# Substitutions in an antibody against a cupin domain-containing protein

Target, a cupin domain-containing protein: MSIARLYTGDDGQSHIEEMSADSHPELASLQSTTGIVFRTFEPGYFSDWHTAPRRQFVITLEGEVEIGLGDGTLHRFGPGHAMLAEDLSGKGHTTRAVGDKPRVTATVPLSG

Starting antibody Fv: VH: QVQLVQSGAEVKKPGASVKVSCKASGYGSSIYEVNWMRQAPGQGLEWMGWIYAYKGKITYADKFQGRVTFTLDTSISTAYMELSRLRSDDTAVYYCARVASPDWGYALAYWGQGTLVTVSS VL: DVVMTQSPLSLPVTLGQPASISCRSSQSPFDGNGTVERHWYLQKPGQSPQLLIYLTLLRASGVPDRFSGSGSGTDFTLKISRVEAEDVGVYYCMQYVKGRYTFGQGTKLEIK

Predicted starting complex, target first:
Amino acid sequence: MSIARLYTGDDGQSHIEEMSADSHPELASLQSTTGIVFRTFEPGYFSDWHTAPRRQFVITLEGEVEIGLGDGTLHRFGPGHAMLAEDLSGKGHTTRAVGDKPRVTATVPLSG
Amino acid sequence: QVQLVQSGAEVKKPGASVKVSCKASGYGSSIYEVNWMRQAPGQGLEWMGWIYAYKGKITYADKFQGRVTFTLDTSISTAYMELSRLRSDDTAVYYCARVASPDWGYALAYWGQGTLVTVSS
Amino acid sequence: DVVMTQSPLSLPVTLGQPASISCRSSQSPFDGNGTVERHWYLQKPGQSPQLLIYLTLLRASGVPDRFSGSGSGTDFTLKISRVEAEDVGVYYCMQYVKGRYTFGQGTKLEIK
């Protein structure tokens, strides 16, 4: 299991960094949200370069995702992974549902 | 960001066909799905259907079944809508639109500028 | 088939005053047809429609915080806390279910 953040760096590119309670103590505190929504994506679903629409956690419940970054790297995550998507500007990232199973997510937008 | 640019206005006679193009351009412009809507003068929005490149799935709204054809050419990021056997009541502005990303649900976040199709004798 | 009914269809408002637009879906959310999504669009005079509120609650990028959405079951509402001149246009509610989109009739907001 891991928690990571996807954010816009000073170079205008999206970056992924791992989060822990030590590095991000806010993970141990109650965070205000606006709601939760569950989605299913068929294998191969692709969303070309885009930014996050707002700060939100995207939790993978089933299946796998591949996140593409501007440096050409690809990052694959599976069930039990939570991503804080906050790359609200810049080049953004790509998203692909990968593997043989549908990807099921819970998306939790933050209030602030 | 992504722009959807549609082909220009068309004037057609009853019984003809029209083919409207919708090209995605700019950063992140790959097309995997497109929805088509129309809006007759002074009227509301009407969904015509959509095409999804994965597995080639197409859904036509019942009203247009048998008269409309959607195609995609992913190599040039262009979607097409062809409406046949045109009638005067097909006069409308035709829009393409697409979803921005999974994070927005299936909300239509990007819209083309619209294509006026006028059907008159 | 789903019918989306908006109320009112014509909405004259004084600048600076609140406005509220209701939308009702003929489809029960409990009929097991999968996830139901509800969204709001504004079409300003001479322009293409633009997304305002997605997933009932969330403001699209760049939408002012005077716009808010709410709802549950078959009923959902768009509110503008203080109407500005730039808010003039036709507002559409929209529902997505199982690959199909249905628009409401539209509500014309105008300054009186």
């Amino acid at each position: 299991m891991s928690i990571a953040r996807l954010y816009t760096g000073d170079d205008g590119q999206s970056h992924i960094e791992e989060m822990s309670a030590d590095s991000h103590p806010e993970l141990a505190s109650l965070q205000s949200t606006t709601g939760i929504v569950f989605r299913t994506f068929e294998p191969g679903y692709f969303s070309d370069w885009h930014t996050a629409p707002r700060r939100q956690f995207v939790i993978t419940l089933e299946g796998e995702v591949e996140i593409g970054l501007g440096d050409g790297t690809l990052h694959r995550f599976g069930p039990g992974h939570a991503m804080l998507a906050e790359d609200l500007s810049g080049k953004g990232h790509t998203t692909r549902a990968v593997g043989d199973k549908p990807r099921v997510t819970a998306t939790v937008p933050l209030s602030g | 960001q992504v722009q959807l640019v549609q082909s220009g206005a068309e004037v057609k006679k009853p019984g003809a066909s029209v083919k409207v193009s919708c090209k995605a351009s700019g950063y992140g412009s790959s097309i995997y799905e497109v929805n088509w809507m129309r809006q007759a003068p002074g009227q509301g929005l009407e969904w015509m259907g959509w095409i999804y490149a994965y597995k080639g799935k197409i859904t036509y709204a019942d009203k247009f079944q048998g008269r409309v054809t959607f195609t995609l050419d992913t190599s040039i990021s262009t979607a097409y809508m062809e409406l046949s056997r045109l009638r005067s009541d097909d006069t409308a502005v035709y829009y393409c639109a697409r979803v921005a990303s999974p994070d927005w649900g299936y909300a239509l976040a990007y819209w083309g500028q619209g294509t006026l199709v006028t059907v008159s004798s | 088939d789903v019918v989306m009914t908006q109320s009112p269809l014509s909405l004259p408002v004084t600048l600076g005053q609140p406005a509220s637009i209701s939308c009702r879906s003929s489809q029960s959310p409990f009929d097991g047809n999968g996830t139901v999504e509800r969204h709001w669009y504004l079409q300003k005079p001479g322009q293409s429609p633009q997304l305002l509120i997605y997933l009932t609650l969330l403001r699209a990028s760049g939408v002012p915080d005077r716009f808010s959405g709410s709802g549950s079951g078959t009923d959902f509402t768009l509110k503008i806390s203080r109407v500005e001149a730039e808010d003039v246009g036709v507002y559409y509610c929209m529902q997505y279910v199982k690959g199909r989109y249905t628009f409401g009739q539209g509500t014309k907001l105008e300054i009186k």

The site centres on target residues Arg39 to Arg54, a stretch of strands and loops with aromatic and charged side chains. The heavy-chain loops cover most of it, while the light chain reaches both arginines. Numbering is sequential along each chain. All structures and effects on binding described here come from computation rather than experiment.

Each candidate is compared with the parent sequence, the best design so far.

## Heavy-chain P102E and W104T

In CDR-H3, Pro102 rests against target Phe41, Tyr45 and Ser47, and Trp104 against target Pro53. Replacing both increases predicted affinity, and this candidate becomes the parent sequence.

Glu102 keeps the aromatic contacts and hydrogen-bonds to target Ser47, His50 and Thr95, while Thr104 only grazes the target. The new bonds may outweigh the lost tryptophan packing.

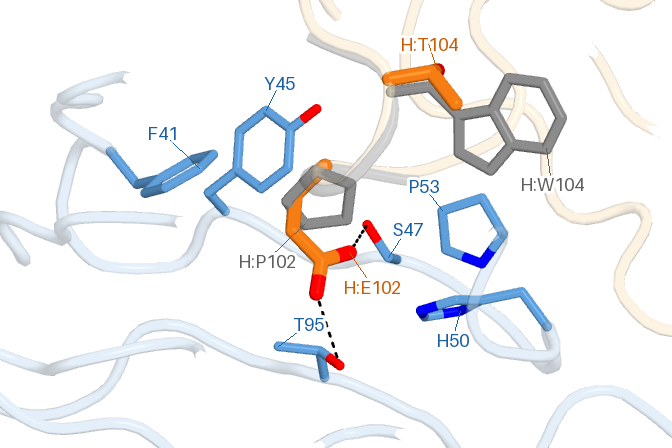
Heavy-chain P102E and W104T near target Phe41, Ser47 and Pro53, with old side chains gray, new ones orange and target residues blue. These views use one predicted model apiece and draw its polar contacts as dashes; the text follows the consensus of the predictions, so the two can differ.

## Heavy-chain G28L, S101N and E102L

Gly28 brushes target Asp48 and Trp49, Ser101 lies against target His50, and Glu102 makes the bonds just described. Predicted affinity decreases sharply.

No reliable pose emerges, so lost polar bonds and crowding at position 101 are only possible explanations.

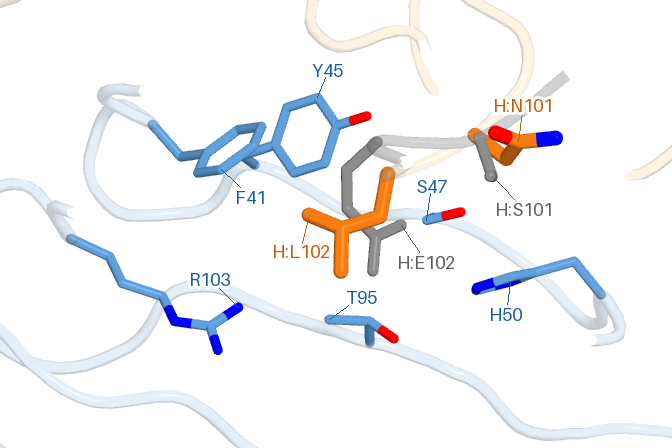
Heavy-chain E102L and S101N near target Phe41, Ser47 and His50.

## Heavy-chain S30H and Y54L

Ser30 hydrogen-bonds to target Asp48, and Tyr54 covers target Pro43 and Gly44. Predicted affinity is essentially unchanged, so the parent sequence stays.

His30 preserves the bonds, suggesting that serine is not essential here. Leu54 makes only glancing contact.

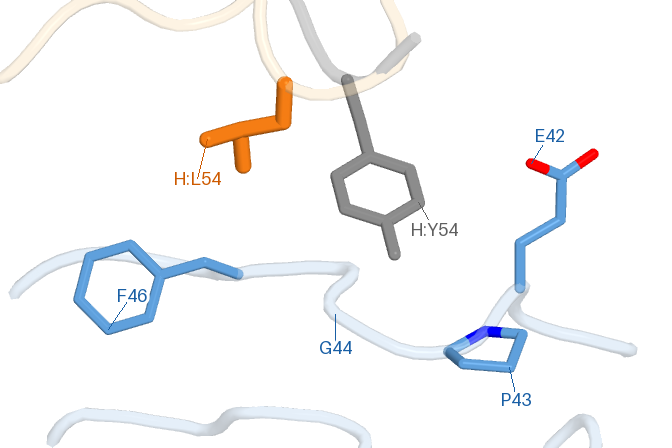
Heavy-chain Y54L near target Pro43, Gly44 and Phe46.

## Heavy-chain E102G; light-chain P29L and N33G

Glu102 bonds to target Ser47, His50 and Thr95, whereas neither light-chain residue has a steady contact. The modelled interaction gets weaker.

Gly102 retains only a backbone bond to target Ser47, and heavy-chain Lys57 loses a salt bridge to target Glu42. Hydrogen bonds gained elsewhere apparently fail to compensate in this background.

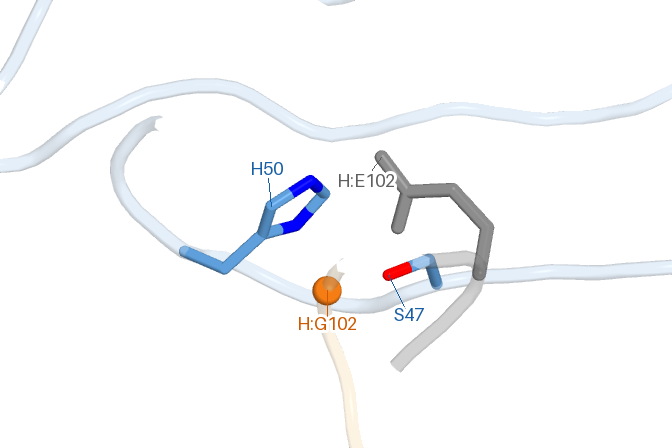
Heavy-chain E102G near target Ser47 and His50, with the old binder superimposed on the new pose.

## Heavy-chain Y52L, S101V and Y106Q

Tyr52 touches target Tyr45, Ser101 touches target His50, and Tyr106 has no steady partner. This candidate is expected to be a much weaker binder.

It cannot be placed confidently, so contacts cannot identify the cause.

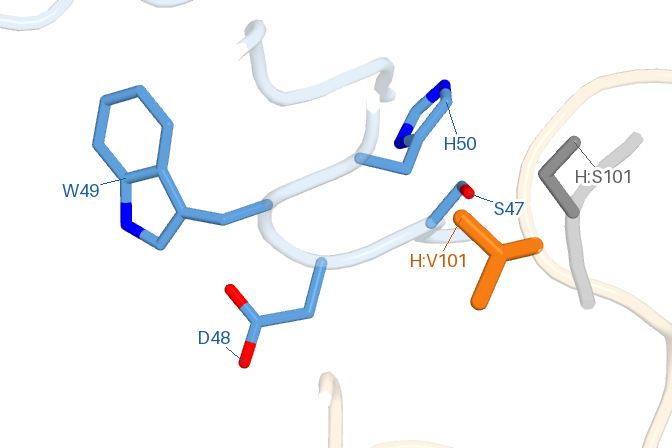
Heavy-chain S101V near target Ser47 through His50.

## Heavy-chain G28S, Y106F and A109D

Of the original residues, only Gly28 reaches the target, lightly, at Asp48 and Trp49. The substitutions are predicted to impair binding.

Ser28 now meets target Trp49 and Phe106 meets target Tyr45. However, heavy-chain Tyr27 leaves that tryptophan and Ser30 loses contacts with target Asp48, suggesting a disturbed CDR-H1.

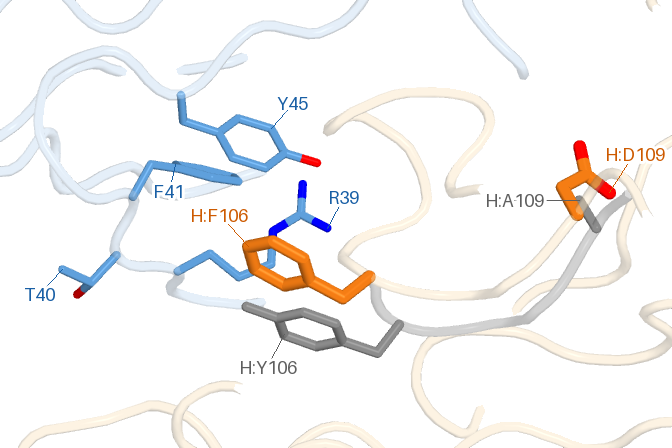
Heavy-chain Y106F and A109D with target Arg39, Phe41 and Tyr45.

## Heavy-chain S29D; light-chain Y54R

Ser29 skims target Asp48, and the framework residue Tyr54 skims target Pro53 and Arg54. The candidate is predicted to bind far worse.

No dependable pose is found. Each new charge would sit near a like charge on the target, making repulsion plausible.

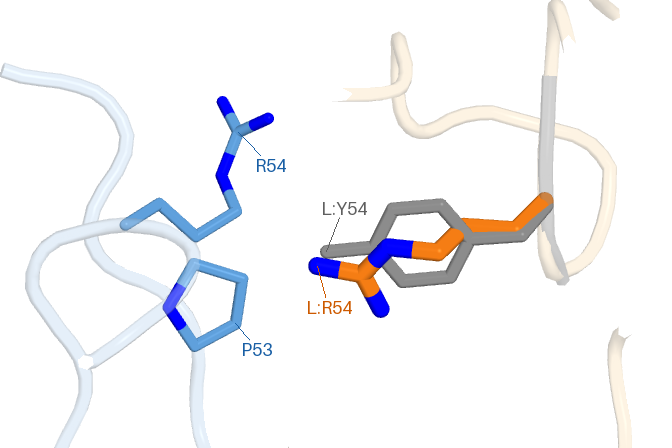
Light-chain Y54R near target Pro53 and Arg54, with the variant superimposed on the earlier design's pose.

## Heavy-chain S30Y and S101Q; light-chain L58F

Ser30, Ser101 and Leu58 contact target Asp48, His50 and Arg54, respectively. The modelled interaction gets much weaker.

All three side chains grow and may crowd the interface, but the pose is too uncertain to tell.

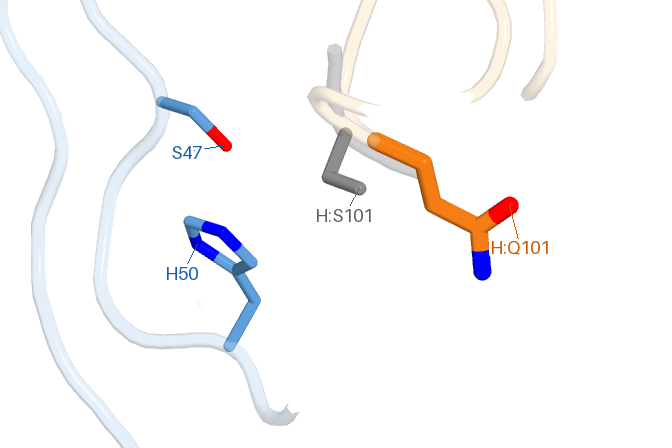
Heavy-chain S101Q near target Ser47 and His50.

## Heavy-chain S30T and A100L; light-chain G34F

Ser30 bonds to target Asp48, while Ala100 and Gly34 lack steady contacts. This combination is predicted to improve binding and is carried forward.

Thr30 keeps the bonds, and Leu100 remains unengaged. Phe34 in CDR-L1 settles against target Phe38, Arg39 and Val104 and pairs its backbone with that of target Thr40. This wider footprint probably contributes, as may new heavy-chain hydrogen bonds elsewhere.

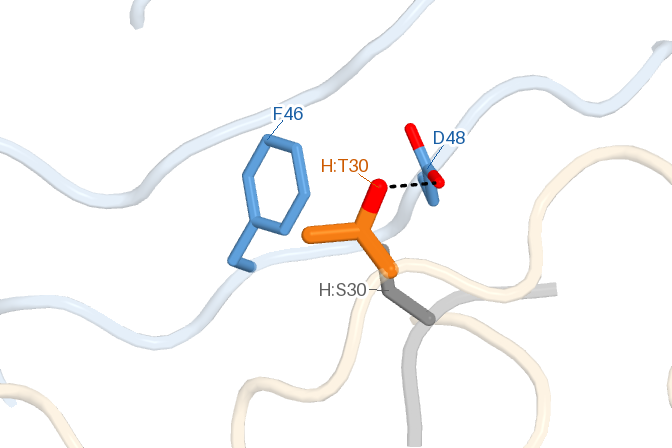
Heavy-chain S30T near target Phe46 and Asp48.

## Heavy-chain Y52R, V99P and E102G

Tyr52 bonds to the target backbone at Pro43 and Tyr45, and Val99 grazes the latter. Glu102 now touches target Phe41 and Thr95 and forms a salt bridge with target Arg103. Predicted affinity increases, giving a new parent sequence.

Arg52 forms a salt bridge with target Glu42, and Pro99 stays peripheral. Gly102 gives up side-chain contacts but keeps backbone bonds to target Arg39 and Ser47. Since E102G also appeared in a less favorable candidate, the accompanying substitutions probably matter.

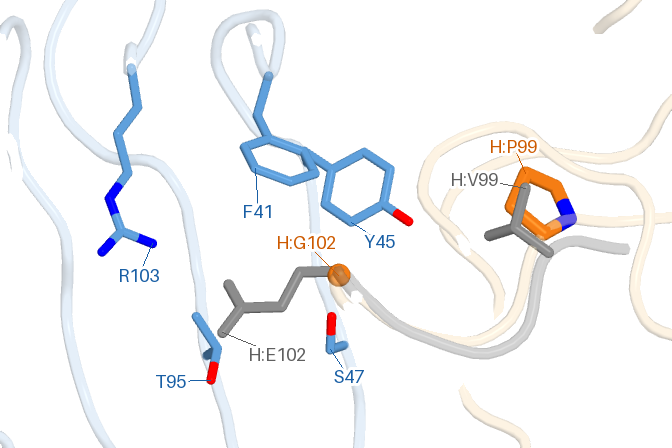
Heavy-chain E102G and V99P with target Phe41, Tyr45, Ser47 and Arg103.

## Heavy-chain S101Y; light-chain K98R and R100T

Ser101 touches target His50 and makes a backbone bond to target Tyr45. Lys98 brushes target Glu42, and Arg100 has no steady contact. A large decrease in predicted affinity follows.

The pose is unresolved, as in earlier candidates that enlarge Ser101, hinting at limited room there.

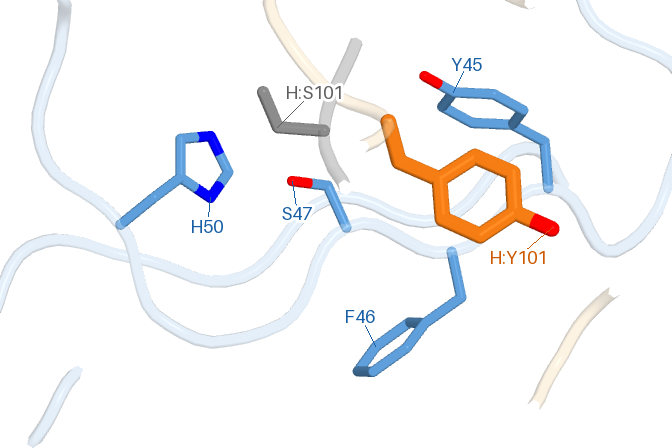
Heavy-chain S101Y near target Tyr45, Ser47 and His50.

## Heavy-chain G28K, S29R and Y54M

Gly28 grazes target Asp48 and Trp49, Ser29 makes a backbone bond to that aspartate, and Tyr54 covers target Pro43 and Gly44. The substitutions are predicted to impair binding severely.

Neither new basic residue engages the target, Met54 shifts to target Arg96, and heavy-chain Tyr27 and Thr30 lose contacts. CDR-H1 seems to depend more on fit than on positive charge.

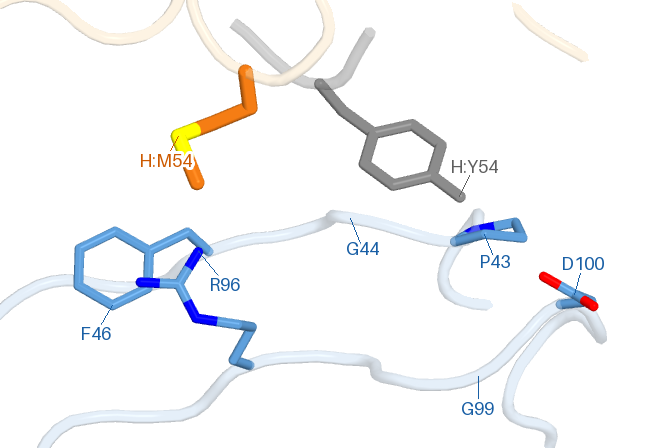
Heavy-chain Y54M near target Pro43, Gly44 and Arg96.

## Heavy-chain S29G, Y54W and K55N

Ser29 bonds to target Asp48, Tyr54 lies over target Pro43 and Gly44, and Lys55 just reaches target Asp100. A far weaker binder is expected.

Trp54 spreads across target Glu42, Gly44, Tyr45 and Phe46, but Gly29 and Asn55 disengage, and heavy-chain Thr30 loses its packing. A loosened CDR-H1 may cost more than the larger ring gains.

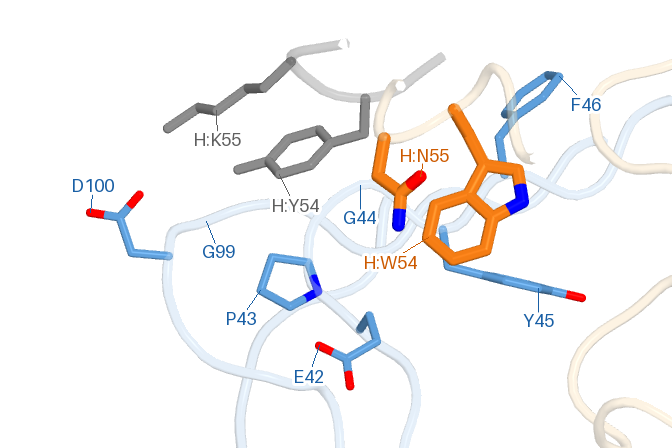
Heavy-chain Y54W and K55N near target Glu42, Phe46 and Asp100.

## Heavy-chain R52Y and G102P

Arg52 pairs with target Glu42, and Gly102 bonds to target Arg39 and Ser47. With both starting residues restored, the modelled interaction gets weaker.

Both add packing, but the salt bridge disappears, as does the bond from position 102 to target Ser47. Proline has no backbone NH to donate. These polar contacts may matter more than the packing.

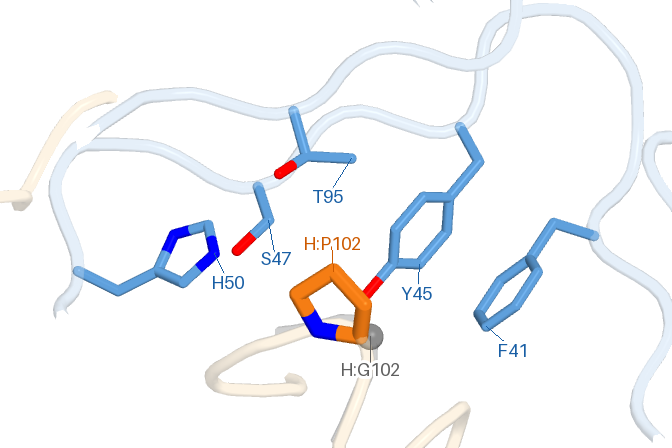
Heavy-chain G102P near target Phe41, Tyr45 and Ser47.

## Heavy-chain G102E; light-chain D31S

Gly102 contributes backbone bonds to target Arg39 and Ser47, while Asp31 lacks a steady partner. Predicted affinity holds about level, and the parent sequence is retained.

Glu102 keeps those bonds and regains its packing and the salt bridge to target Arg103. Those additions apparently offer little net benefit here.

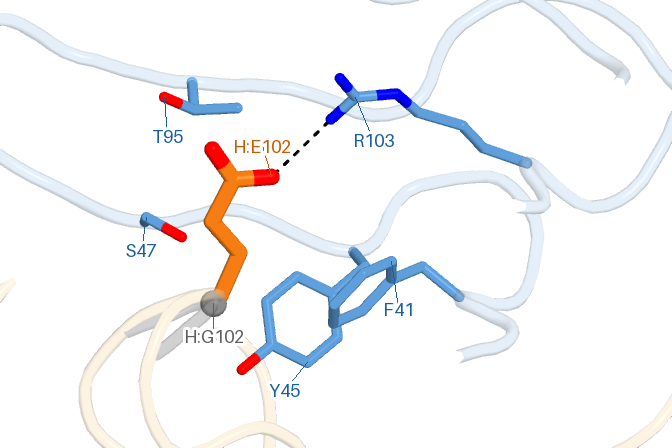
Heavy-chain G102E near target Phe41, Thr95 and Arg103.

## Heavy-chain L100S and S101I

Leu100 lightly touches target Phe46 and Ser47, and Ser101 engages target Tyr45 and His50. This candidate is predicted to bind worse.

Both new residues make only faint contact. Heavy-chain Arg52 loses its salt bridge and Gly102 its bond to target Arg39, perhaps because branched isoleucine displaces the loop.

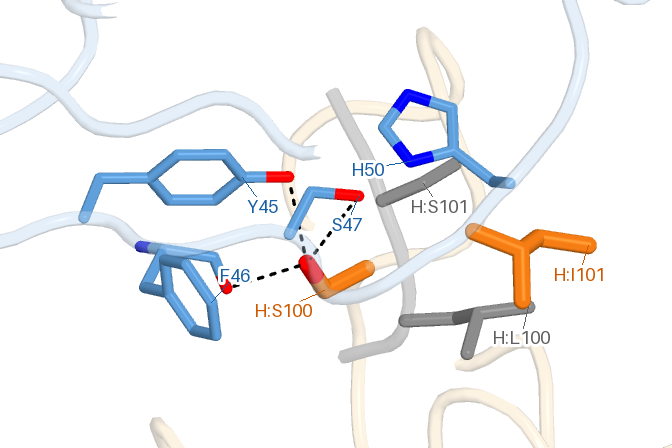
Heavy-chain S101I and L100S near target Tyr45, Ser47 and His50.

## The resulting design and what the target favors

The best design carries heavy-chain S30T, Y52R, V99P, A100L, P102G and W104T, plus light-chain G34F. It is predicted to bind far better than the starting antibody.

Final sequence: VH: QVQLVQSGAEVKKPGASVKVSCKASGYGSTIYEVNWMRQAPGQGLEWMGWIRAYKGKITYADKFQGRVTFTLDTSISTAYMELSRLRSDDTAVYYCARPLSGDTGYALAYWGQGTLVTVSS VL: DVVMTQSPLSLPVTLGQPASISCRSSQSPFDGNFTVERHWYLQKPGQSPQLLIYLTLLRASGVPDRFSGSGSGTDFTLKISRVEAEDVGVYYCMQYVKGRYTFGQGTKLEIK

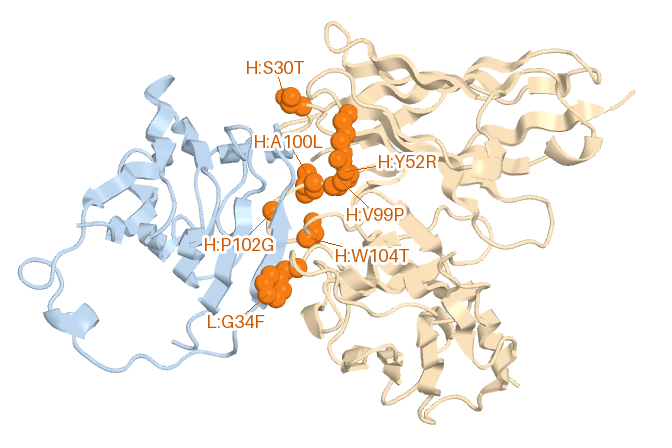
The final complex, with the target pale blue, the binder pale orange and side chains differing from the start as orange spheres.

Because the substitutions come in groups, individual preferences remain inferences. In CDR-H3, the predictions favor backbone hydrogen bonds to target Arg39, Tyr45 and Ser47, with a small serine at heavy-chain position 101 and glycine or glutamate at 102. Heavy-chain Arg52 and Asp103 supply charges complementary to target Glu42 and Arg54.

In CDR-H1, they favor Gly28, Ser29 and a hydrogen-bonding residue such as Thr30 beside target Asp48. Aromatic packing comes from heavy-chain Tyr27, Tyr32, Tyr54 and Tyr106, extended by light-chain Phe34.

The predictions disfavor enlarging heavy-chain Ser101, placing like charges beside target Asp48 or Arg54, and adding packing at the expense of established polar contacts.